# Review of nanobody mutations against an Oceanidesulfovibrio response regulator

The target was a response regulator receiver domain-containing protein from Oceanidesulfovibrio.

Target sequence: MNVKFLHDNPAALQQCRQQLEQLGISVRAYSSAVTGIFALAFEGPSVAAVVSHCPMPGMRGEELLRLCNHVAPGVPVILVADDHRMDLASQGDLSAAFAVIRGALTAESLAPLLMQVMTLRPRQHPDFLYVV

Starting nanobody, numbered sequentially along the chain: QVQLQESGGGSVQAGGSLTLSCAASGYGYIITAMGWFRQAPGKENEGVAAIFVGVDRITYADSVKGRFTISRDNAKDTVYLRMNSLKPEDTAIYYCASQRRNLRTGELLQYWGQGTQVTVSS

Structure prediction before any mutation:
Amino acid sequence: MNVKFLHDNPAALQQCRQQLEQLGISVRAYSSAVTGIFALAFEGPSVAAVVSHCPMPGMRGEELLRLCNHVAPGVPVILVADDHRMDLASQGDLSAAFAVIRGALTAESLAPLLMQVMTLRPRQHPDFLYVV
Amino acid sequence: QVQLQESGGGSVQAGGSLTLSCAASGYGYIITAMGWFRQAPGKENEGVAAIFVGVDRITYADSVKGRFTISRDNAKDTVYLRMNSLKPEDTAIYYCASQRRNLRTGELLQYWGQGTQVTVSS
Repeated sequence: MNVKFLHDNPAALQQCRQQLEQLGISVRAYSSAVTGIFALAFEGPSVAAVVSHCPMPGMRGEELLRLCNHVAPGVPVILVADDHRMDLASQGDLSAAFAVIRGALTAESLAPLLMQVMTLRPRQHPDFLYVV
Repeated sequence: QVQLQESGGGSVQAGGSLTLSCAASGYGYIITAMGWFRQAPGKENEGVAAIFVGVDRITYADSVKGRFTISRDNAKDTVYLRMNSLKPEDTAIYYCASQRRNLRTGELLQYWGQGTQVTVSS
């Protein structure tokens, strides 16, 4: 299972990455929303889920969800909002997220959600034309 | 088939400016995203700036905000990266990249340029 991480704290990500990889979950990590979402467009159908810190620098949660859907329709997005003082409403409409985690980014919190992604997500994406 | 043609790289002193361009060719597609990655020696690929076409969004890496401007000429399918106030840490190979949707099949396809060197001396 390939998971794309968007997170601006490399040390916290390193710990979680190592734990997930010990569980057989392959992780590709990005510290910039631009890099991660633009790369999502180019990494093809092998990405099973996106896990993103919310907000990323310069990008609110609603916008992150919109852009991920634009370049990779049907890939589930899990948001991690570990700042307990942040009001989630400040991030816009998050209803498109597969899940929102309020707390620390850990393999223990993610693994059940990633297993749900495998169970509930259809393998096929609908074919849509995006008119520009 | 579809090719990306890059130009505009080179060497400048710190504080200088360069403009990169990337022209897309082909038909039967719409562009969904287009922009620039860079790779410095010994470092991983980094997204610099992107236009997400159709959702009207431009985004920049924090390290280039306020200094770099991405723009698109819709008539020519050409993307420009204007790089001002260049710093030695901007030294890298810059790659144009685009994602396209085939109008007949709906398939998303990805294209990369050859890369152009930008060198900023202190």

All structures and binding effects described here were computed, not measured.

## A50→W and S98→I

Binder A50 in CDR2 rested against target F38, while S98 in CDR3 grazed target F42. Enlarging both was predicted to impair binding severely. No reliable pose emerged, perhaps because tryptophan needed more room than the space beside target F38 allowed.

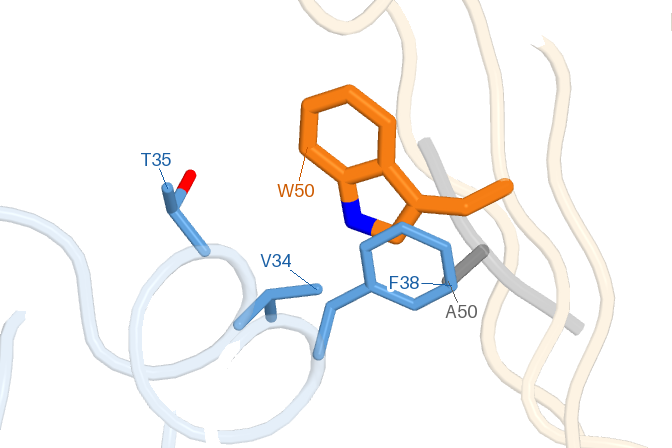
A50→W near target V34, T35 and F38, with the old side chain in gray, the new one in orange and target residues in blue. Throughout, dashed lines are the polar contacts of just the one model drawn; the text goes by what most predictions agree on, which may be fewer bonds.

## F52→Q and L108→V

Binder F52 in CDR2 lay among target I37, L67, H70 and V71, and L108 in CDR3 touched target P73. The mutations were expected to hurt greatly, and the complex could not be modelled with confidence. Polar glutamine was probably a poor replacement for an aromatic ring on this largely hydrophobic patch.

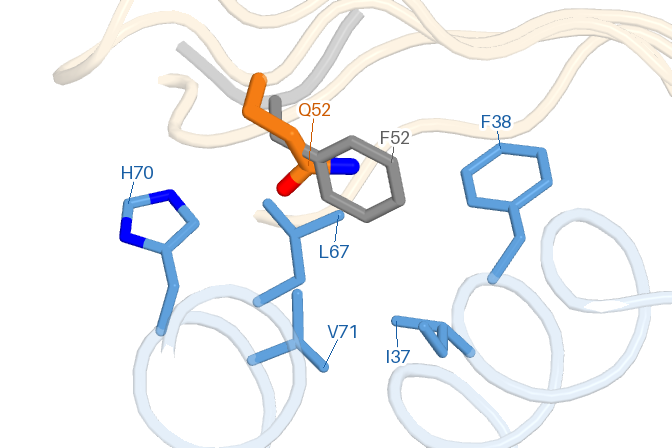
F52→Q overlaid on the parent's pose, with target I37, L67, H70 and V71.

## T32→K, F52→S, R57→Y and L103→F

In the parent, T32 made a backbone hydrogen bond to target H70, F52 covered the hydrophobic patch, and R57 touched target L67 and formed a salt bridge with target E63. Binder L103 had no lasting partner. This candidate was predicted to diminish binding sharply. Its placement was uncertain, and the missing aromatic ring was one plausible cause.

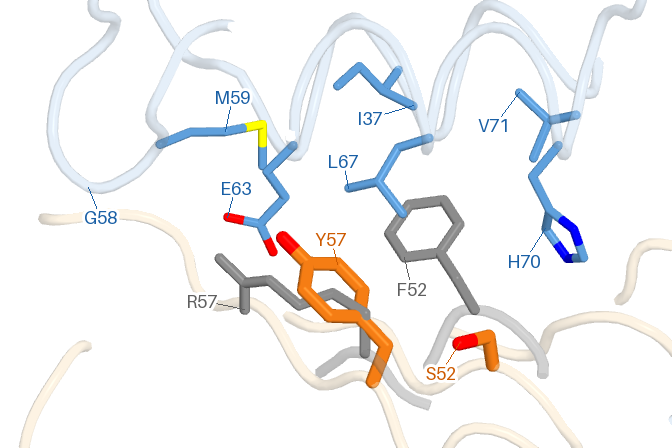
R57→Y and F52→S superimposed on the parent's pose, with target I37, E63, L67 and V71.

## G54→D, R57→A, G106→K and L108→P

Neither binder glycine had a steady contact, whereas R57 paired with target E63 and L108 met target P73. The set was predicted to be very harmful and gave no dependable pose. Beyond removing the salt bridge, it may have strained the loops by replacing flexible glycines and adding a proline.

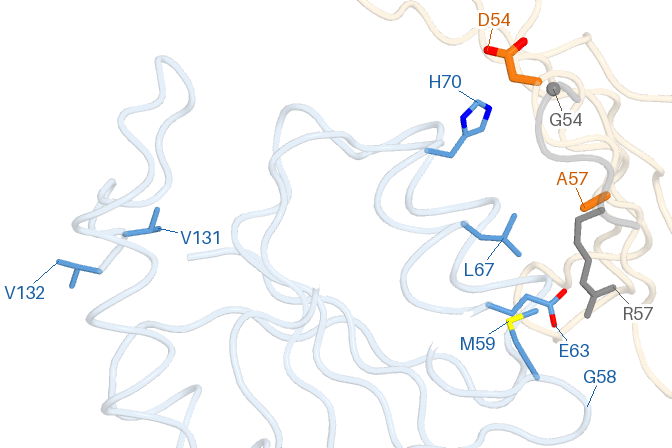
R57→A and G54→D, shown with target E63, L67 and H70.

## R101→H and T105→D

In CDR3, R101 only brushed target P73, and T105 had no regular partner. These mutations were expected to hurt binding, so the starting design remained the parent. Neither new residue held a contact, which left the loss unexplained.

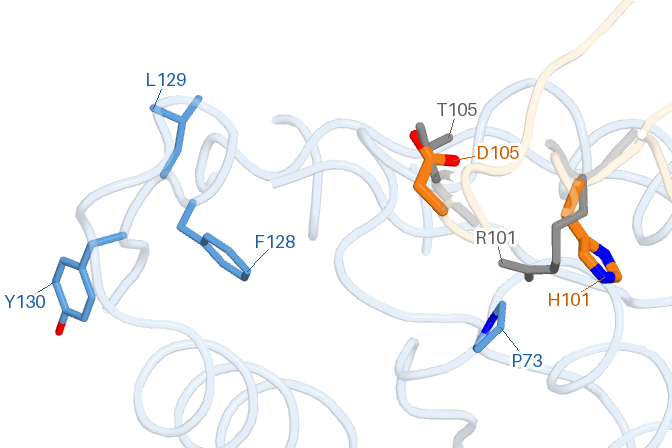
R101→H and T105→D, with target P73, F128, L129 and Y130.

## V55→I and R57→Y

Binder V55 leaned on target H70, and R57 lay along target E63 and L67, forming its salt bridge. The pair was predicted to improve binding, and this candidate became the parent.

I55 stayed against target H70, while Y57 hydrogen-bonded to target E63 and still covered E63 and L67. The larger nonpolar surfaces may have outweighed the lost charge pair, though neither mutation was tested alone. The pose also moved: binder A33 and A50 reached target F42, and W112 bonded to its backbone. Binder A33, G47 and T59 let go of target F38, T35 and V34, respectively.

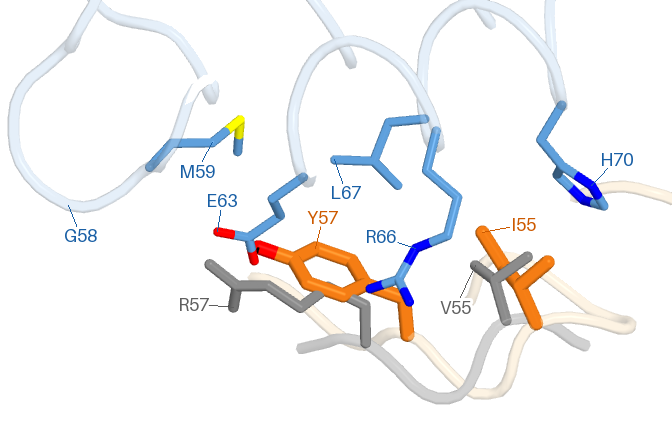
R57→Y and V55→I beside target E63, R66, L67 and H70.

## T32→L, A33→Y, G35→L and Q99→Y

In CDR1, T32 had its backbone bond to target H70, A33 touched target F42, and G35 skimmed that same residue. Binder Q99 hydrogen-bonded to the backbone of target A41 and V71. The replacements were predicted to impair binding badly, leaving no trustworthy pose. Their combined bulk probably crowded a closely fitting surface.

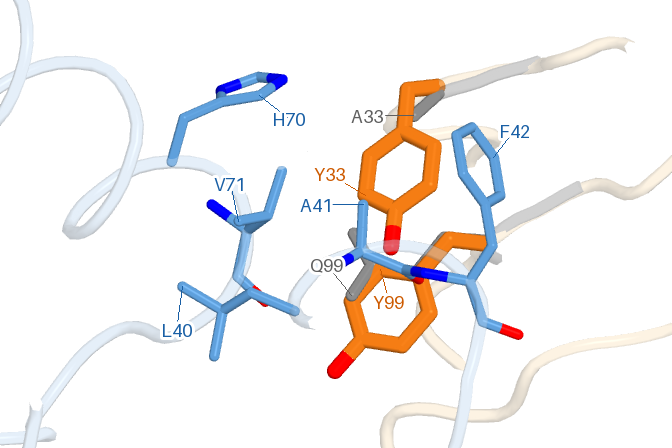
Q99→Y and A33→Y laid over the parent's pose, with target A41, F42 and V71.

## A33→I, G35→A, T59→S and L108→V

Binder A33 and, faintly, G35 contacted target F42, while T59 met target F38 and L108 met target P73. Together the mutations were expected to hurt substantially.

I33 and A35 both pressed on target F42, I33 also reached target A41, and S59 touched target V34. However, V108 lost its partner, and binder A50 and W112 lost their interactions with target F42. The added CDR1 bulk may have displaced those neighbours.

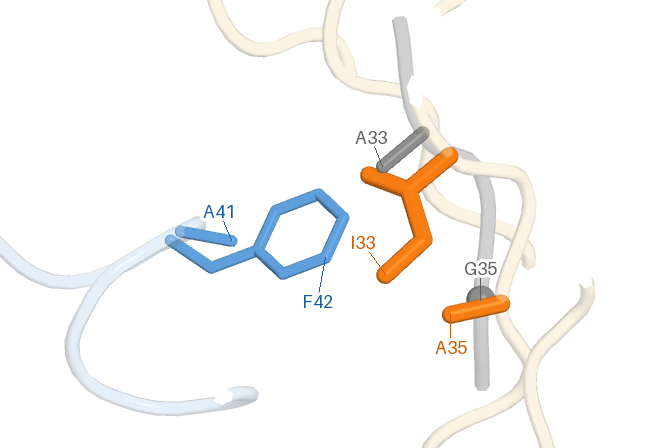
A33→I and G35→A next to target A41 and F42.

## T32→I, Y57→R, L109→N and Q110→H

The parent's T32, Y57 and Q110 hydrogen-bonded to target H70, E63 and the A41 backbone, respectively, while L109 had no stable contact. This combination was predicted to be strongly harmful.

I32 and H110 preserved their hydrogen bonds, R57 restored the salt bridge, and N109 stayed unengaged. Binder G47 regained target T35, but A50 left target F42 and L108 left target P73. The lost packing may have mattered, though the contacts offered no clear explanation.

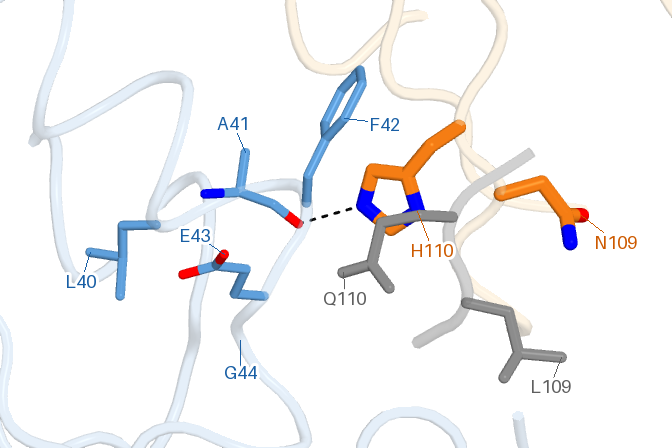
Q110→H and L109→N, with target A41, F42 and E43.

## G35→Q, I55→V, Y57→I and L108→S

Binder G35 sat at the edge of target F42, I55 and Y57 covered target H70, E63 and L67, and L108 touched target P73. Changing them was predicted to diminish binding greatly. With no credible pose to inspect, crowding at binder position 35 was only a possible explanation.

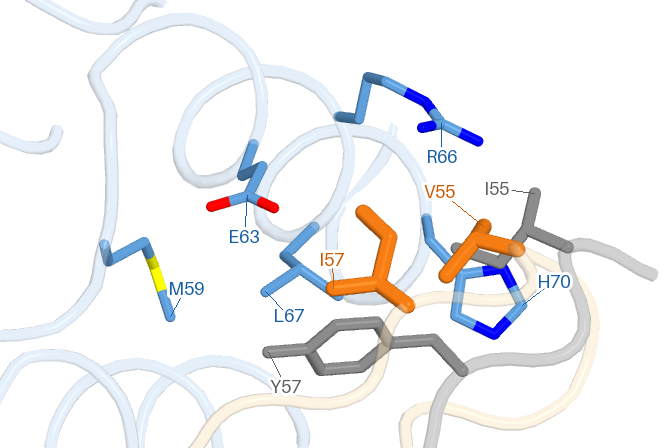
Y57→I and I55→V, with target E63, R66, L67 and H70.

## Y57→V and A97→V

Binder Y57 bonded to target E63 and lay on target L67, and A97 in CDR3 abutted target F42. The two valines were expected to hurt markedly.

V57 kept only target L67, and V97 met target F38 in a shifted pose. Binder A33 switched from target F42 to F38, binder F37 traded target F42 for T35, and G47 bonded to target T35. The bond from T32 to target H70 disappeared. Either the uncompensated loss of target E63 or the extra bulk at position 97 could have been responsible.

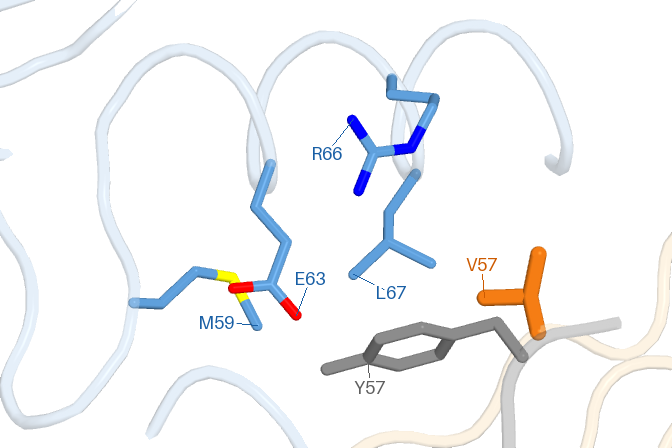
Y57→V, with target M59, E63, R66 and L67.

## G35→H and S98→T

Both binder residues made only glancing contact with target F42. This candidate was predicted to impair binding heavily and could not be placed reliably. Every candidate that enlarged G35 had fared poorly, suggesting little room there, although each carried other mutations.

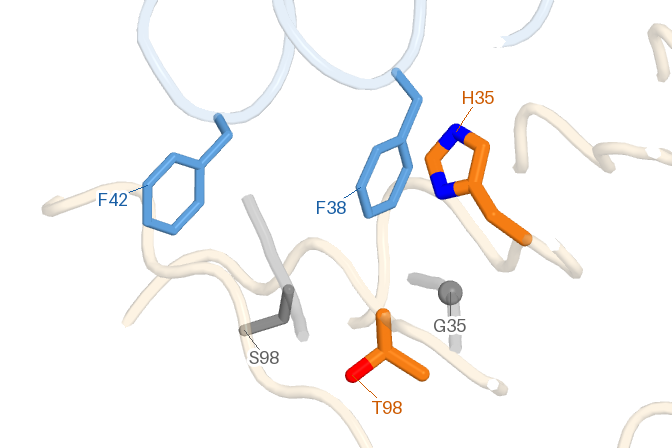
G35→H and S98→T, with target F38 and F42.

## F52→S and L108→I

Binder F52 still spanned target I37, L67, H70 and V71, with L108 on target P73. The pair was predicted to be highly harmful, and no convincing complex resulted. Because isoleucine resembles leucine, the loss of the phenyl ring seemed the likelier cause. However, every candidate that altered L108 had also ranked poorly.

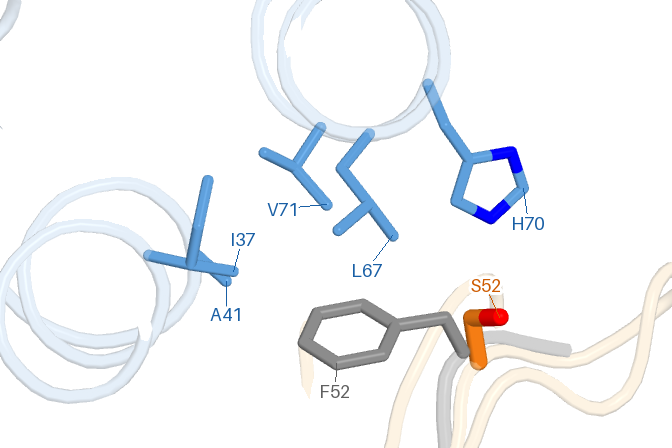
F52→S placed on the parent's pose, with target I37, L67, H70 and V71.

## V53→I, I55→V, Y57→R and L109→Y

Binder V53 made a backbone hydrogen bond to target H70, I55 touched that histidine, and Y57 engaged target E63 and L67. Binder L109 had no steady partner. The mutations were predicted to diminish binding considerably.

I53 kept the bond, V55 touched target L67 and H70, and Y109 found target L129. R57 paired with target E63 and bonded to the target G58 backbone. As the pose shifted, T59 gained target V34, but A33, A50 and W112 lost their hold on target F42. Reverting positions 55 and 57 plausibly undid the earlier gain, despite the new polar contacts.

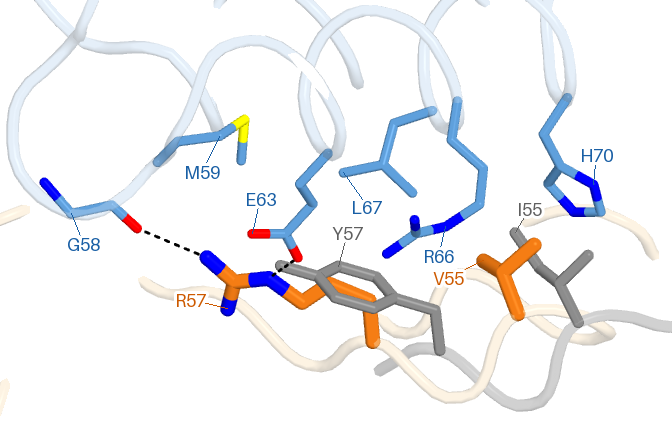
Y57→R and I55→V, with target G58, E63, L67 and H70.

## V53→I, Y57→V, T59→P and N102→R

In the parent, V53 bonded to target H70, Y57 engaged target E63 and L67, and T59 rested on target F38. Binder N102 had no persistent contact. This candidate was predicted to boost binding, and all its mutations were kept.

P59 settled against target V34, M59 and L67, V57 touched target E63 and L67, and I53 retained its backbone bond. R102 found no steady partner. In the adjusted pose, A33 and F52 gained target F38 and G47 bonded to target T35. Binder T32 released target H70, and binder A33 and F37 released target F42.

V53→I and Y57→V had each appeared in a losing candidate, so their effects probably depended on their companions. Proline's compact nonpolar ring may have completed a hydrophobic surface with V57, but no candidate isolated it.

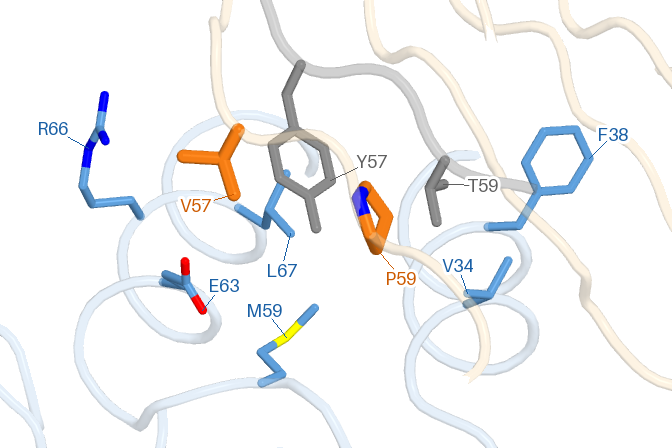
Y57→V and T59→P, with target V34, F38, M59, E63 and L67.

## The design with V53→I, V55→I, R57→V, T59→P and N102→R

That last candidate was the best overall. Its accumulated mutations were predicted to improve binding greatly over the start, and its interface was modelled with confidence.

Final sequence: QVQLQESGGGSVQAGGSLTLSCAASGYGYIITAMGWFRQAPGKENEGVAAIFIGIDVIPYADSVKGRFTISRDNAKDTVYLRMNSLKPEDTAIYYCASQRRRLRTGELLQYWGQGTQVTVSS

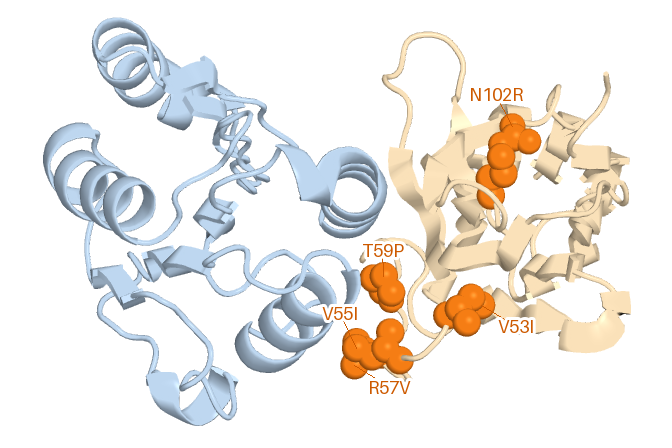
The final complex, with the target in pale blue, the binder in pale orange and side chains that differ from the start as orange spheres.

The predictions favored a mostly hydrophobic CDR2 against the target's helices. At its centre, aromatic F52 contacted target I37, F38, A41, L67 and V71. Nonpolar I55, V57 and P59 extended the coverage from target H70 across L67 to V34 and M59. Position 57 did not need a salt bridge, since tyrosine and valine each served in the right company.

Polar contacts surrounded this core. Binder G47 and I53 made backbone hydrogen bonds to target T35 and H70, acidic D56 paired with target R66, and K65 bonded to the target G58 backbone.

Around target F38, the models favored small binder residues, A33, A50 and A97, alongside framework F37. Binder Q99 bonded to the target F38 backbone and joined L108 and Q110 against target F42.

The predictions argued against added bulk at binder positions 33, 35, 50 and 97, polar replacements for F52, and, less clearly, changes to L108. Because mutations always came in groups, each of these preferences remained an inference.